The starting design is a nanobody of 122 residues, modelled against an AlpA family transcriptional regulator from Rhodanobacteraceae. It lies across a target helix and the loop and strands that follow, touching them with all three CDRs and part of its framework.

Target sequence: MGHFDIPAAQPIRFLKLPEVLHRLGISRSEFFRRAHTIPNWPLPIRMGLRCVVYSSAEVDAYMQDCVAKRDQQRAA

Starting nanobody: QVQLVETGGGLVQAGGSLRLSCAASGNISRFFYLGWYRQAPGKQRELVAAIVSGVEIYYADSVQGRFTISRDNAKNAVYLQMNSLTPEDTAVYFCNASARRANRYYPPDDYWGQGTQVTVSS

Folding the sequences together gives this model.
Amino acid sequence: MGHFDIPAAQPIRFLKLPEVLHRLGISRSEFFRRAHTIPNWPLPIRMGLRCVVYSSAEVDAYMQDCVAKRDQQRAA
Amino acid sequence: QVQLVETGGGLVQAGGSLRLSCAASGNISRFFYLGWYRQAPGKQRELVAAIVSGVEIYYADSVQGRFTISRDNAKNAVYLQMNSLTPEDTAVYFCNASARRANRYYPPDDYWGQGTQVTVSS
Repeated sequence: MGHFDIPAAQPIRFLKLPEVLHRLGISRSEFFRRAHTIPNWPLPIRMGLRCVVYSSAEVDAYMQDCVAKRDQQRAA
Repeated sequence: QVQLVETGGGLVQAGGSLRLSCAASGNISRFFYLGWYRQAPGKQRELVAAIVSGVEIYYADSVQGRFTISRDNAKNAVYLQMNSLTPEDTAVYFCNASARRANRYYPPDDYWGQGTQVTVSS
């Protein structure tokens, strides 16, 4: 088969808070302190009466923005 | 401008209960973020409870199961029901609110009350 596939992007996953904290490397209290002060902070998604999740894409985007800001400071 | 006013603090014996209220005034129609913080003498201010986007509720481990944050949209108010109080809960309690999260063009509209003293005697 002659397709040189570009690897398919990982689908967006819905994450529970413990996994979000693990990926960001921060405490639970710090996560909630940042919720309204950081522009691209991951926001909760209600998927049912007692089911709250977060988008892996938003978590990854925040981390990528942090790296980009570091890189912008170096280019200045 | 939004003004936040806390009420309901006071002196209570250990094991007792208090209900703190935070009333918002001014030109605010909804909240994105609602939080209660506390600061004991000689300690850093800590987040006690929060409601984010009307969806997620946070409680600090030290108060989980004893404290309940809630809101009353009709009265534009936020409450903290505090049960099974211990002397470790003694602090000034601050209401914190935001109508919107920060964006790249505006700083966060971060509002704080003046605080209300809660003292829990043994």

Numbering runs sequentially along each chain and follows no antibody scheme. All structures and binding effects here are computed, not measured.

On the helix, binder F32, Y33, S98, R101, A102 and D110 gather around target H36, while binder L47, V52, E56 and Y58 surround target F32. Target R28 forms a salt bridge with binder D61. Beyond the helix, CDR3 reaches target P39 and W41, and CDR2 meets target P44 and R46. Both chains have an F32 and a V52, so keep track of which is meant. We compare each variant with the template, the best design so far, which at first is the starting nanobody.

Where F32W, A102P and R104K are made together, this binder's predicted affinity slips. In the template, binder F32 rests against target H36 and L43, A102 shares a backbone hydrogen bond with target H36, and R104 only grazes target P39. Proline has no backbone NH to donate, and tryptophan needs more room than phenylalanine. Either could matter, but the variant cannot be placed reliably, and we cannot separate the mutations.

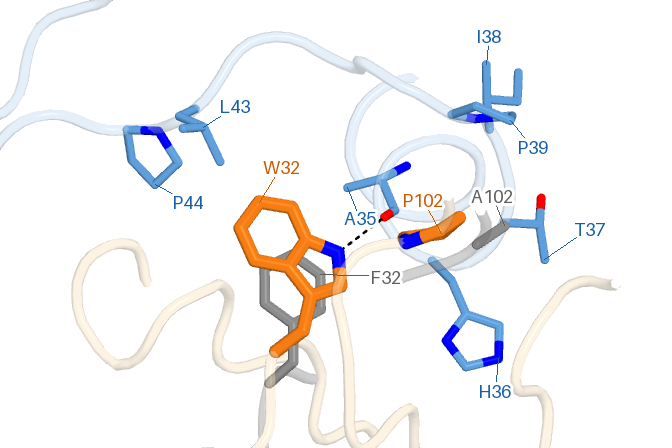
A102P and F32W near target H36, T37, P39 and L43, with old side chains in gray, new ones in orange and target residues in blue. Each close-up shows one of several predicted models, with close polar atoms joined by dashes; the discussion ignores those that don't recur across predictions.

If we introduce F32M, V52R and Y59F, we can expect looser binding. Binder V52 normally sits among target F32, A35 and P44, a nonpolar patch that seems a poor home for a long, charged arginine. F32M also removes a ring from beside target H36, whereas Y59 bonds to target R28 through backbone atoms that phenylalanine retains. With no dependable pose, V52R remains only a suspect.

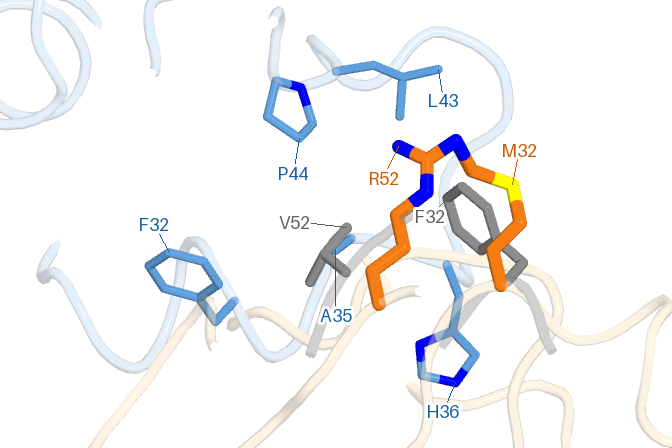
V52R and F32M laid onto the template's pose, near target F32, A35, H36 and P44.

The R101Y variant's predicted engagement with the target fades. The arginine lies against target H36 and L43 and donates a hydrogen bond to the backbone of target W41. Where the tyrosine settles is uncertain, but its rigid ring probably cannot reproduce that flexible reach.

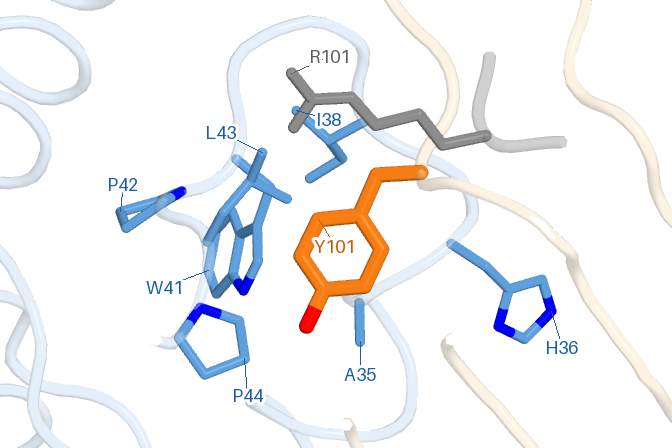
R101Y beside target H36, W41 and L43.

Where Y33S is made, the computed affinity drops. The tyrosine covers target A35 and H36, and serine is presumably too short to do the same. We infer this from the old contacts alone, since the new complex is poorly defined.

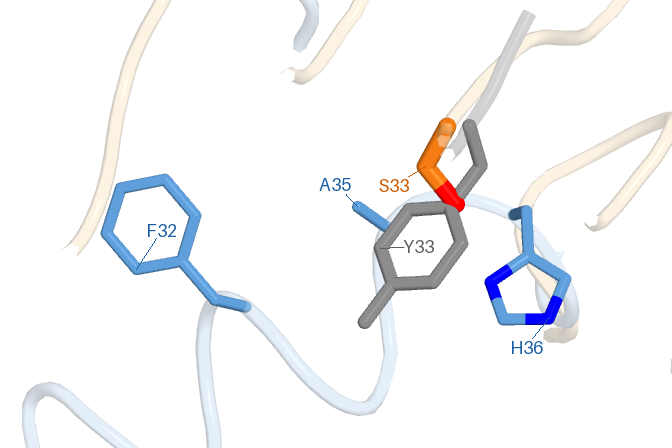
Y33S laid onto the template's pose, beside target F32, A35 and H36.

If we introduce Y58M, the prediction is looser binding. Binder Y58 spreads over target R28, S29 and F32. Methionine is hydrophobic but flexible, and it lacks the broad, flat face that may suit this part of the helix. No trustworthy pose emerges to confirm the idea.

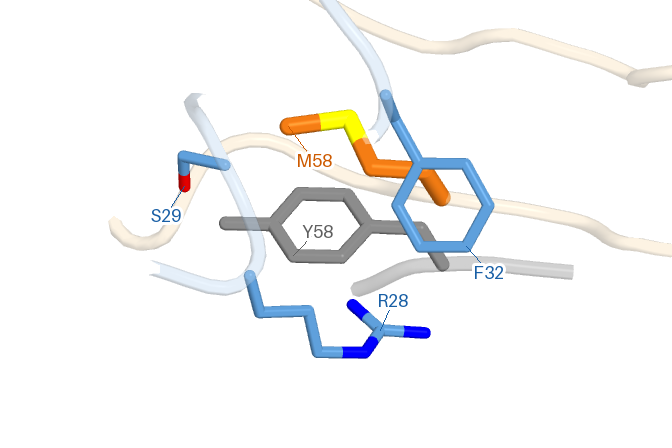
Y58M beside target R28, S29 and F32.

With F32D, Y33R and R101G, modelled engagement with the target weakens. All three original side chains touch target H36. Two aromatic rings become charged groups, and glycine removes the side chain that bonds to target W41. Stripping the histidine's surroundings is a plausible cause, though the binding position is unresolved and so is each mutation's share.

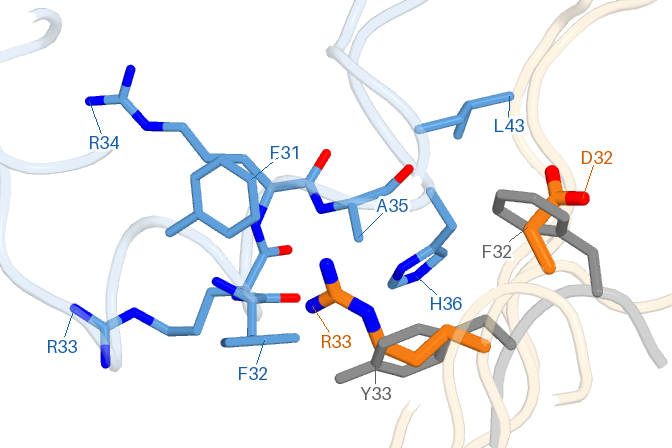
Y33R and F32D laid onto the template's pose, near target A35, H36 and L43.

Where N96F is made, predicted affinity falls. Binder N96 only brushes target H36, so lost contact explains little, and the variant has no reliable pose. One reading is that a bulky ring does not fit here: a residue that makes little contact need not have free space around it.

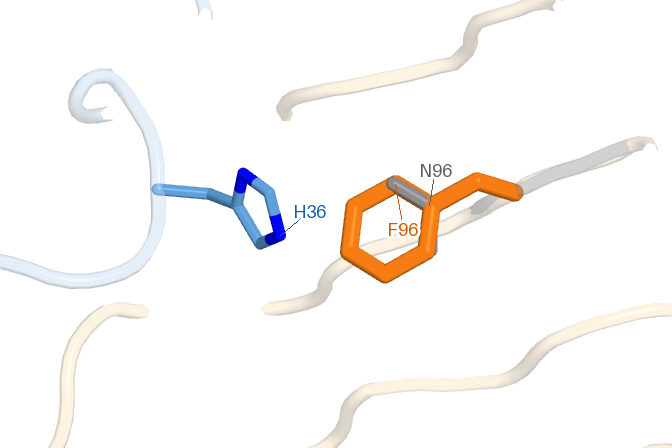
N96F laid onto the template's pose, beside target H36.

If we introduce V55T, Y58F and N96Y, the modelled binding loosens. These mutations add a hydroxyl where valine meets target P44, R46 and V52, remove one from the ring lying on target R28, S29 and F32, and again put a large ring near target H36. The new arrangement is uncertain, and with three changes at once we cannot tell whether Y58 needs its hydroxyl.

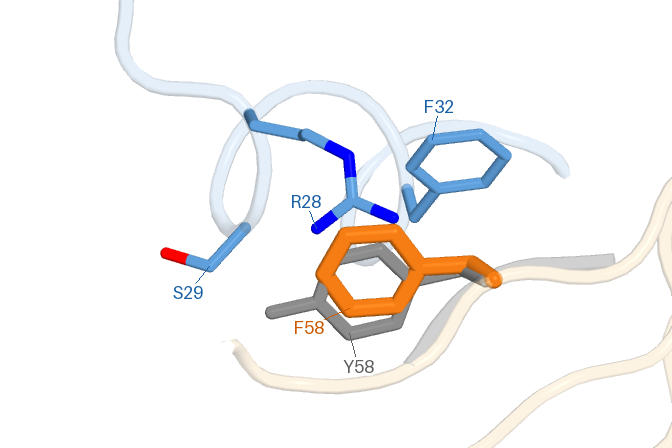
Y58F laid onto the template's pose, beside target R28, S29 and F32.

With V55T alone, engagement with the target is predicted to fade. Threonine has nearly the shape of valine and could in principle keep the backbone hydrogen bond to target R46. Although its contacts cannot be read with confidence, the likely difficulty is polarity, because target P44 and V52 offer a hydroxyl little in exchange for the water it gives up.

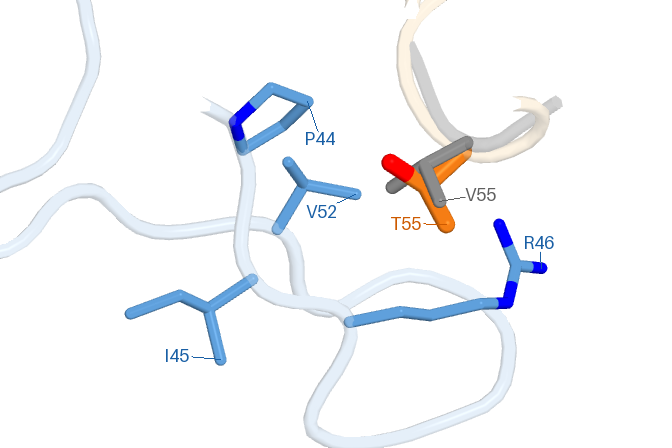
V55T beside target P44, I45, R46 and V52.

Where Y58T is made, the binder's expected affinity slips. A short threonine probably cannot span target R28, S29 and F32 as the ring does, and again no clear pose is found. The starting design is still the template.

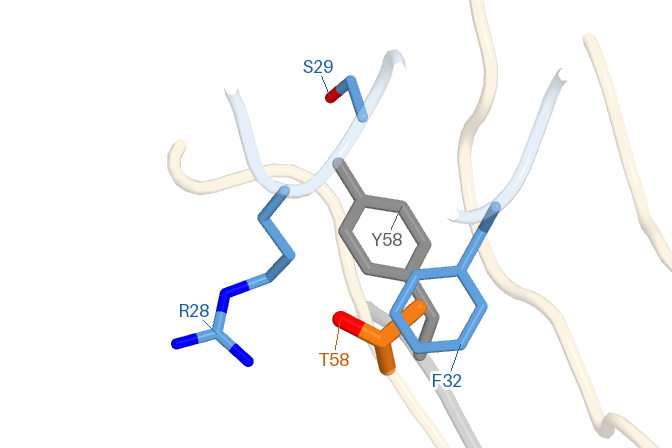
Y58T beside target R28, S29 and F32.

If we introduce P108I, the prediction is tighter binding. Proline touches only target T37, whereas isoleucine lies against H36, T37, I38 and P39, where the target helix turns into a loop. Its branched side chain appears to fit that corner well.

The wider interface adjusts too. Binder Y37 trades its contact with target R33 for a hydrogen bond to H36, and binder G54 gains a backbone hydrogen bond to target R46. Binder F32 shifts from target H36 to A35, which binder V52 leaves. P108I is carried forward in the new template.

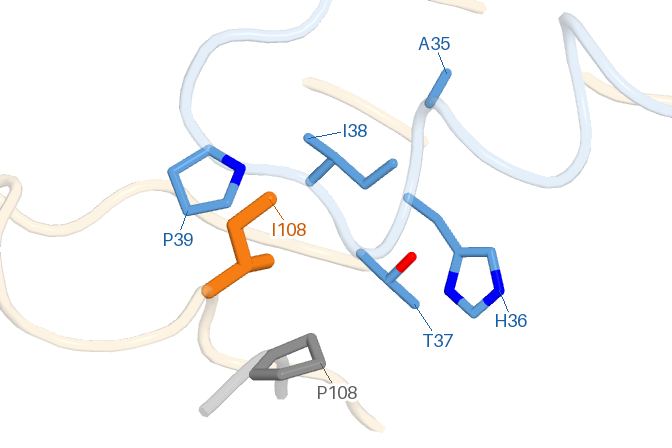
P108I beside target H36, T37, I38 and P39.

The N96D variant's predicted engagement remains about steady. Aspartate forms a hydrogen bond to target H36, which asparagine merely grazes. The position seems to accept a polar side chain of similar size, but the new bond brings no clear gain, perhaps because partly burying a charge has its own cost. The template keeps N96.

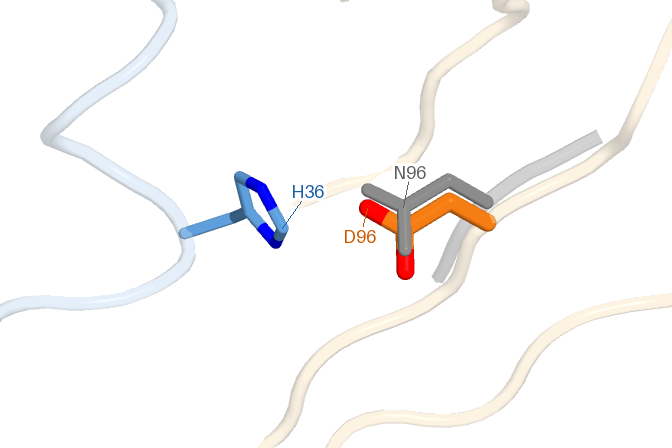
N96D beside target H36.

Where G54D, S98I and Y106L are made, computed affinity falls sharply. In the template, S98 sits against target H36 and hydrogen bonds to its backbone, G54 bonds through its own backbone to target R46, and Y106 hardly reaches target P39. Replacing serine's hydroxyl with a bulky hydrocarbon could crowd the histidine, but there is no credible pose to check, and no variant tests S98I alone.

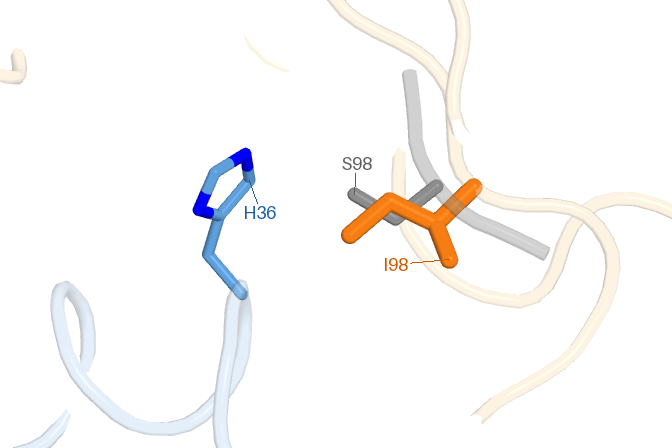
S98I beside target H36.

If we introduce Y58I, we can expect much looser binding. The ring over target R28, S29 and F32 is gone, and the nanobody no longer settles into a definite position. Methionine, threonine and isoleucine all fall short here, which suggests that this surface favors a flat aromatic face over hydrophobicity alone.

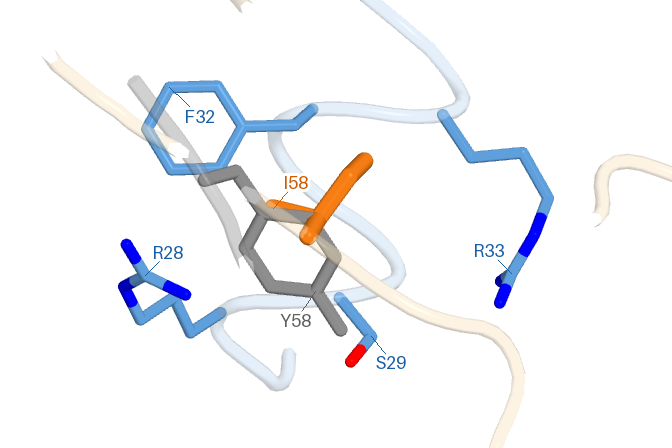
Y58I beside target R28, S29, F32 and R33.

The I108L variant's modelled engagement fades steeply. Leucine has the same atoms as isoleucine but branches one carbon farther from the backbone. We cannot trust its placement, yet so large a loss from so small a change implies that the fit along target H36 through P39 depends on exact shape. I108 stays.

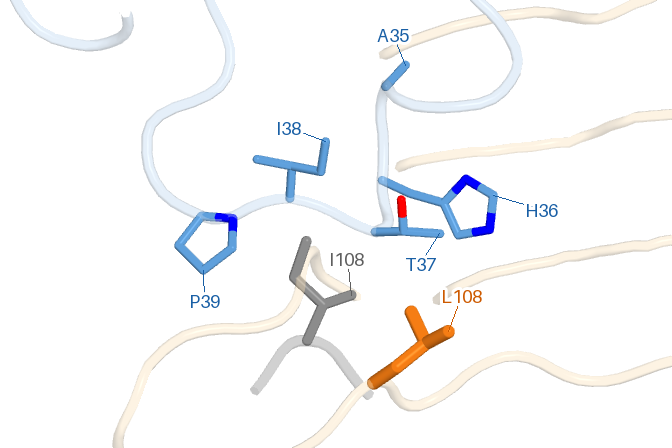
I108L beside target H36, T37, I38 and P39.

Where V55I is made, this binder's predicted affinity climbs. Isoleucine meets the same target residues as valine, P44, R46 and V52, while elsewhere binder N96 comes to rest against target H36. The extra carbon probably fills the patch more completely. Compare V55T: all three side chains branch at the same place, and the predictions improve as the side chain becomes more hydrophobic. V55I joins P108I in the template.

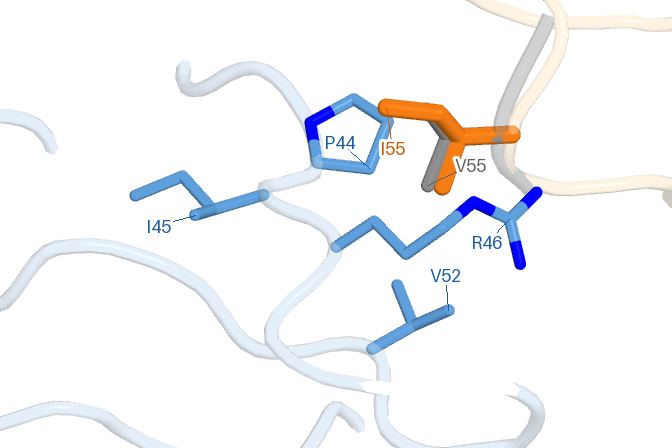
V55I beside target P44, I45, R46 and V52.

If we introduce Y59T, the computed binding holds roughly steady. Both residues hydrogen bond to target R28 through the backbone, which likely explains why the side chain matters so much less here than at neighboring binder Y58. The template retains Y59.

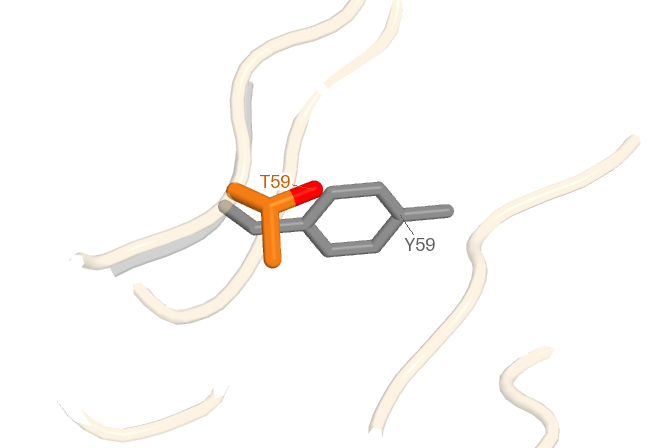
Y59T, with no target residue close enough to be drawn.

With G54D, S98G and R104G, engagement is expected to weaken. Binder position 54 only skims target R46, both in the current template and after mutation, and position 104 goes from light contact with target P39, N40, W41 and E58 to light contact with the first two. The clearer change is that G98 gives up serine's contact with target H36. Binder I108 also loses that histidine, and binder F32 loses target A35. A looser hold on the helix may explain the result, although no single mutation can be blamed.

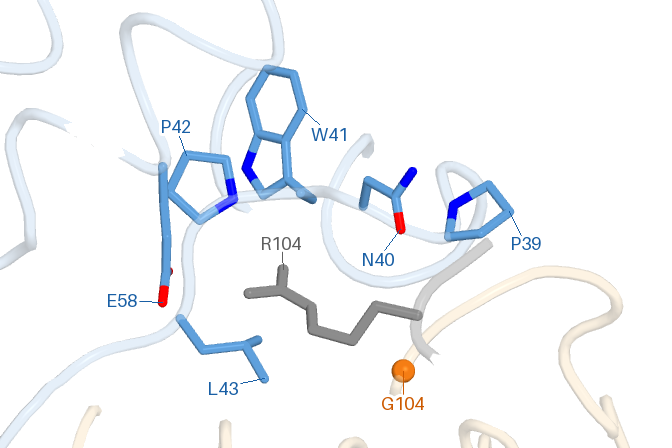
R104G near target P39, N40, W41 and E58.

Where Y33F, G54D and D110N are made, predicted affinity rises. Binder F33 gives up tyrosine's hydrogen bond to the backbone of target F32 but still covers target A35 and H36, suggesting that the ring is the useful part. N110 keeps a hydrogen bond to target H36 and adds one to its backbone, plausibly because an amide can donate where a carboxylate only accepts. D54 stays at the fringe of target R46.

Elsewhere, binder F32 and Y37 gain packing against target H36, as L47 does against target R33. Binder N96 and S98 lose their packing on the histidine, and R100 loses a hydrogen bond to the backbone of target W41. The credit belongs to the three mutations as a set, and all are carried forward.

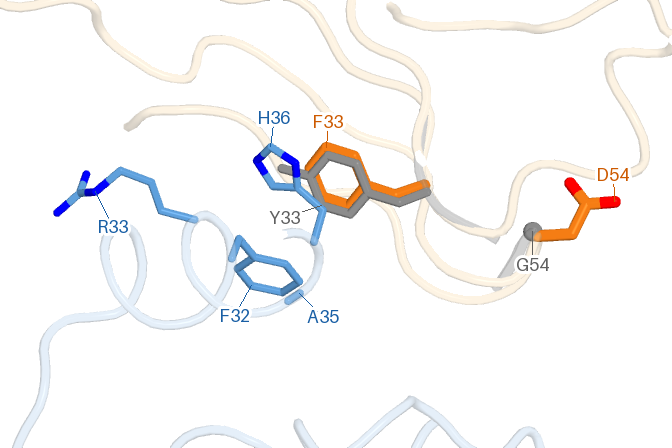
Y33F and G54D, shown with target F32, R33, A35 and H36.

The best design overall therefore carries Y33F, G54D, V55I, P108I and D110N. It is predicted to bind far better than the starting nanobody, and its interface is modelled with confidence.

Final nanobody: QVQLVETGGGLVQAGGSLRLSCAASGNISRFFFLGWYRQAPGKQRELVAAIVSDIEIYYADSVQGRFTISRDNAKNAVYLQMNSLTPEDTAVYFCNASARRANRYYPIDNYWGQGTQVTVSS

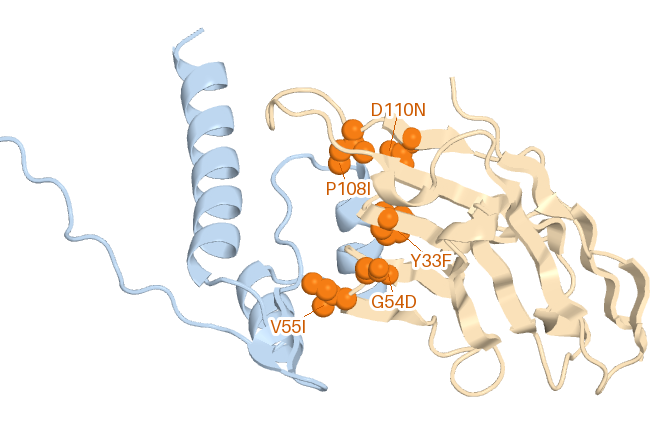
The whole final complex, with the target in pale blue, the binder in pale orange and the side chains that differ from the start as orange spheres.

What does this target want from a binder? The predictions favor enclosing target H36 with a mixture of rings and compact polar groups. In the final design, binder F32, F33 and Y37 supply the rings, and Y37, N96, S98 and N110 supply hydrogen bonds. They also favor isoleucine at binder 108, against target H36 through P39, and at binder 55, against target P44, I45, R46 and V52. These two choices have the firmest support, since each improves the prediction as a single mutation. Along the helix, they favor keeping binder Y58 over target R28, S29 and F32, while the binder's Y59 backbone and D61 salt bridge continue to hold R28.

The predictions disfavor replacing the ring at binder 33 or 58 with a nonaromatic side chain, putting a polar threonine at 55 or a bulky ring at 96, and swapping isoleucine for leucine at 108. R101Y is also unfavorable in the starting design, although R101 is not among the final contacts, and changes to binder F32, V52 or S98 call for caution because they appear only in combinations that fare worse. There is more latitude at binder 59, where the backbone makes the contact, and at 96 so long as the side chain stays small and polar.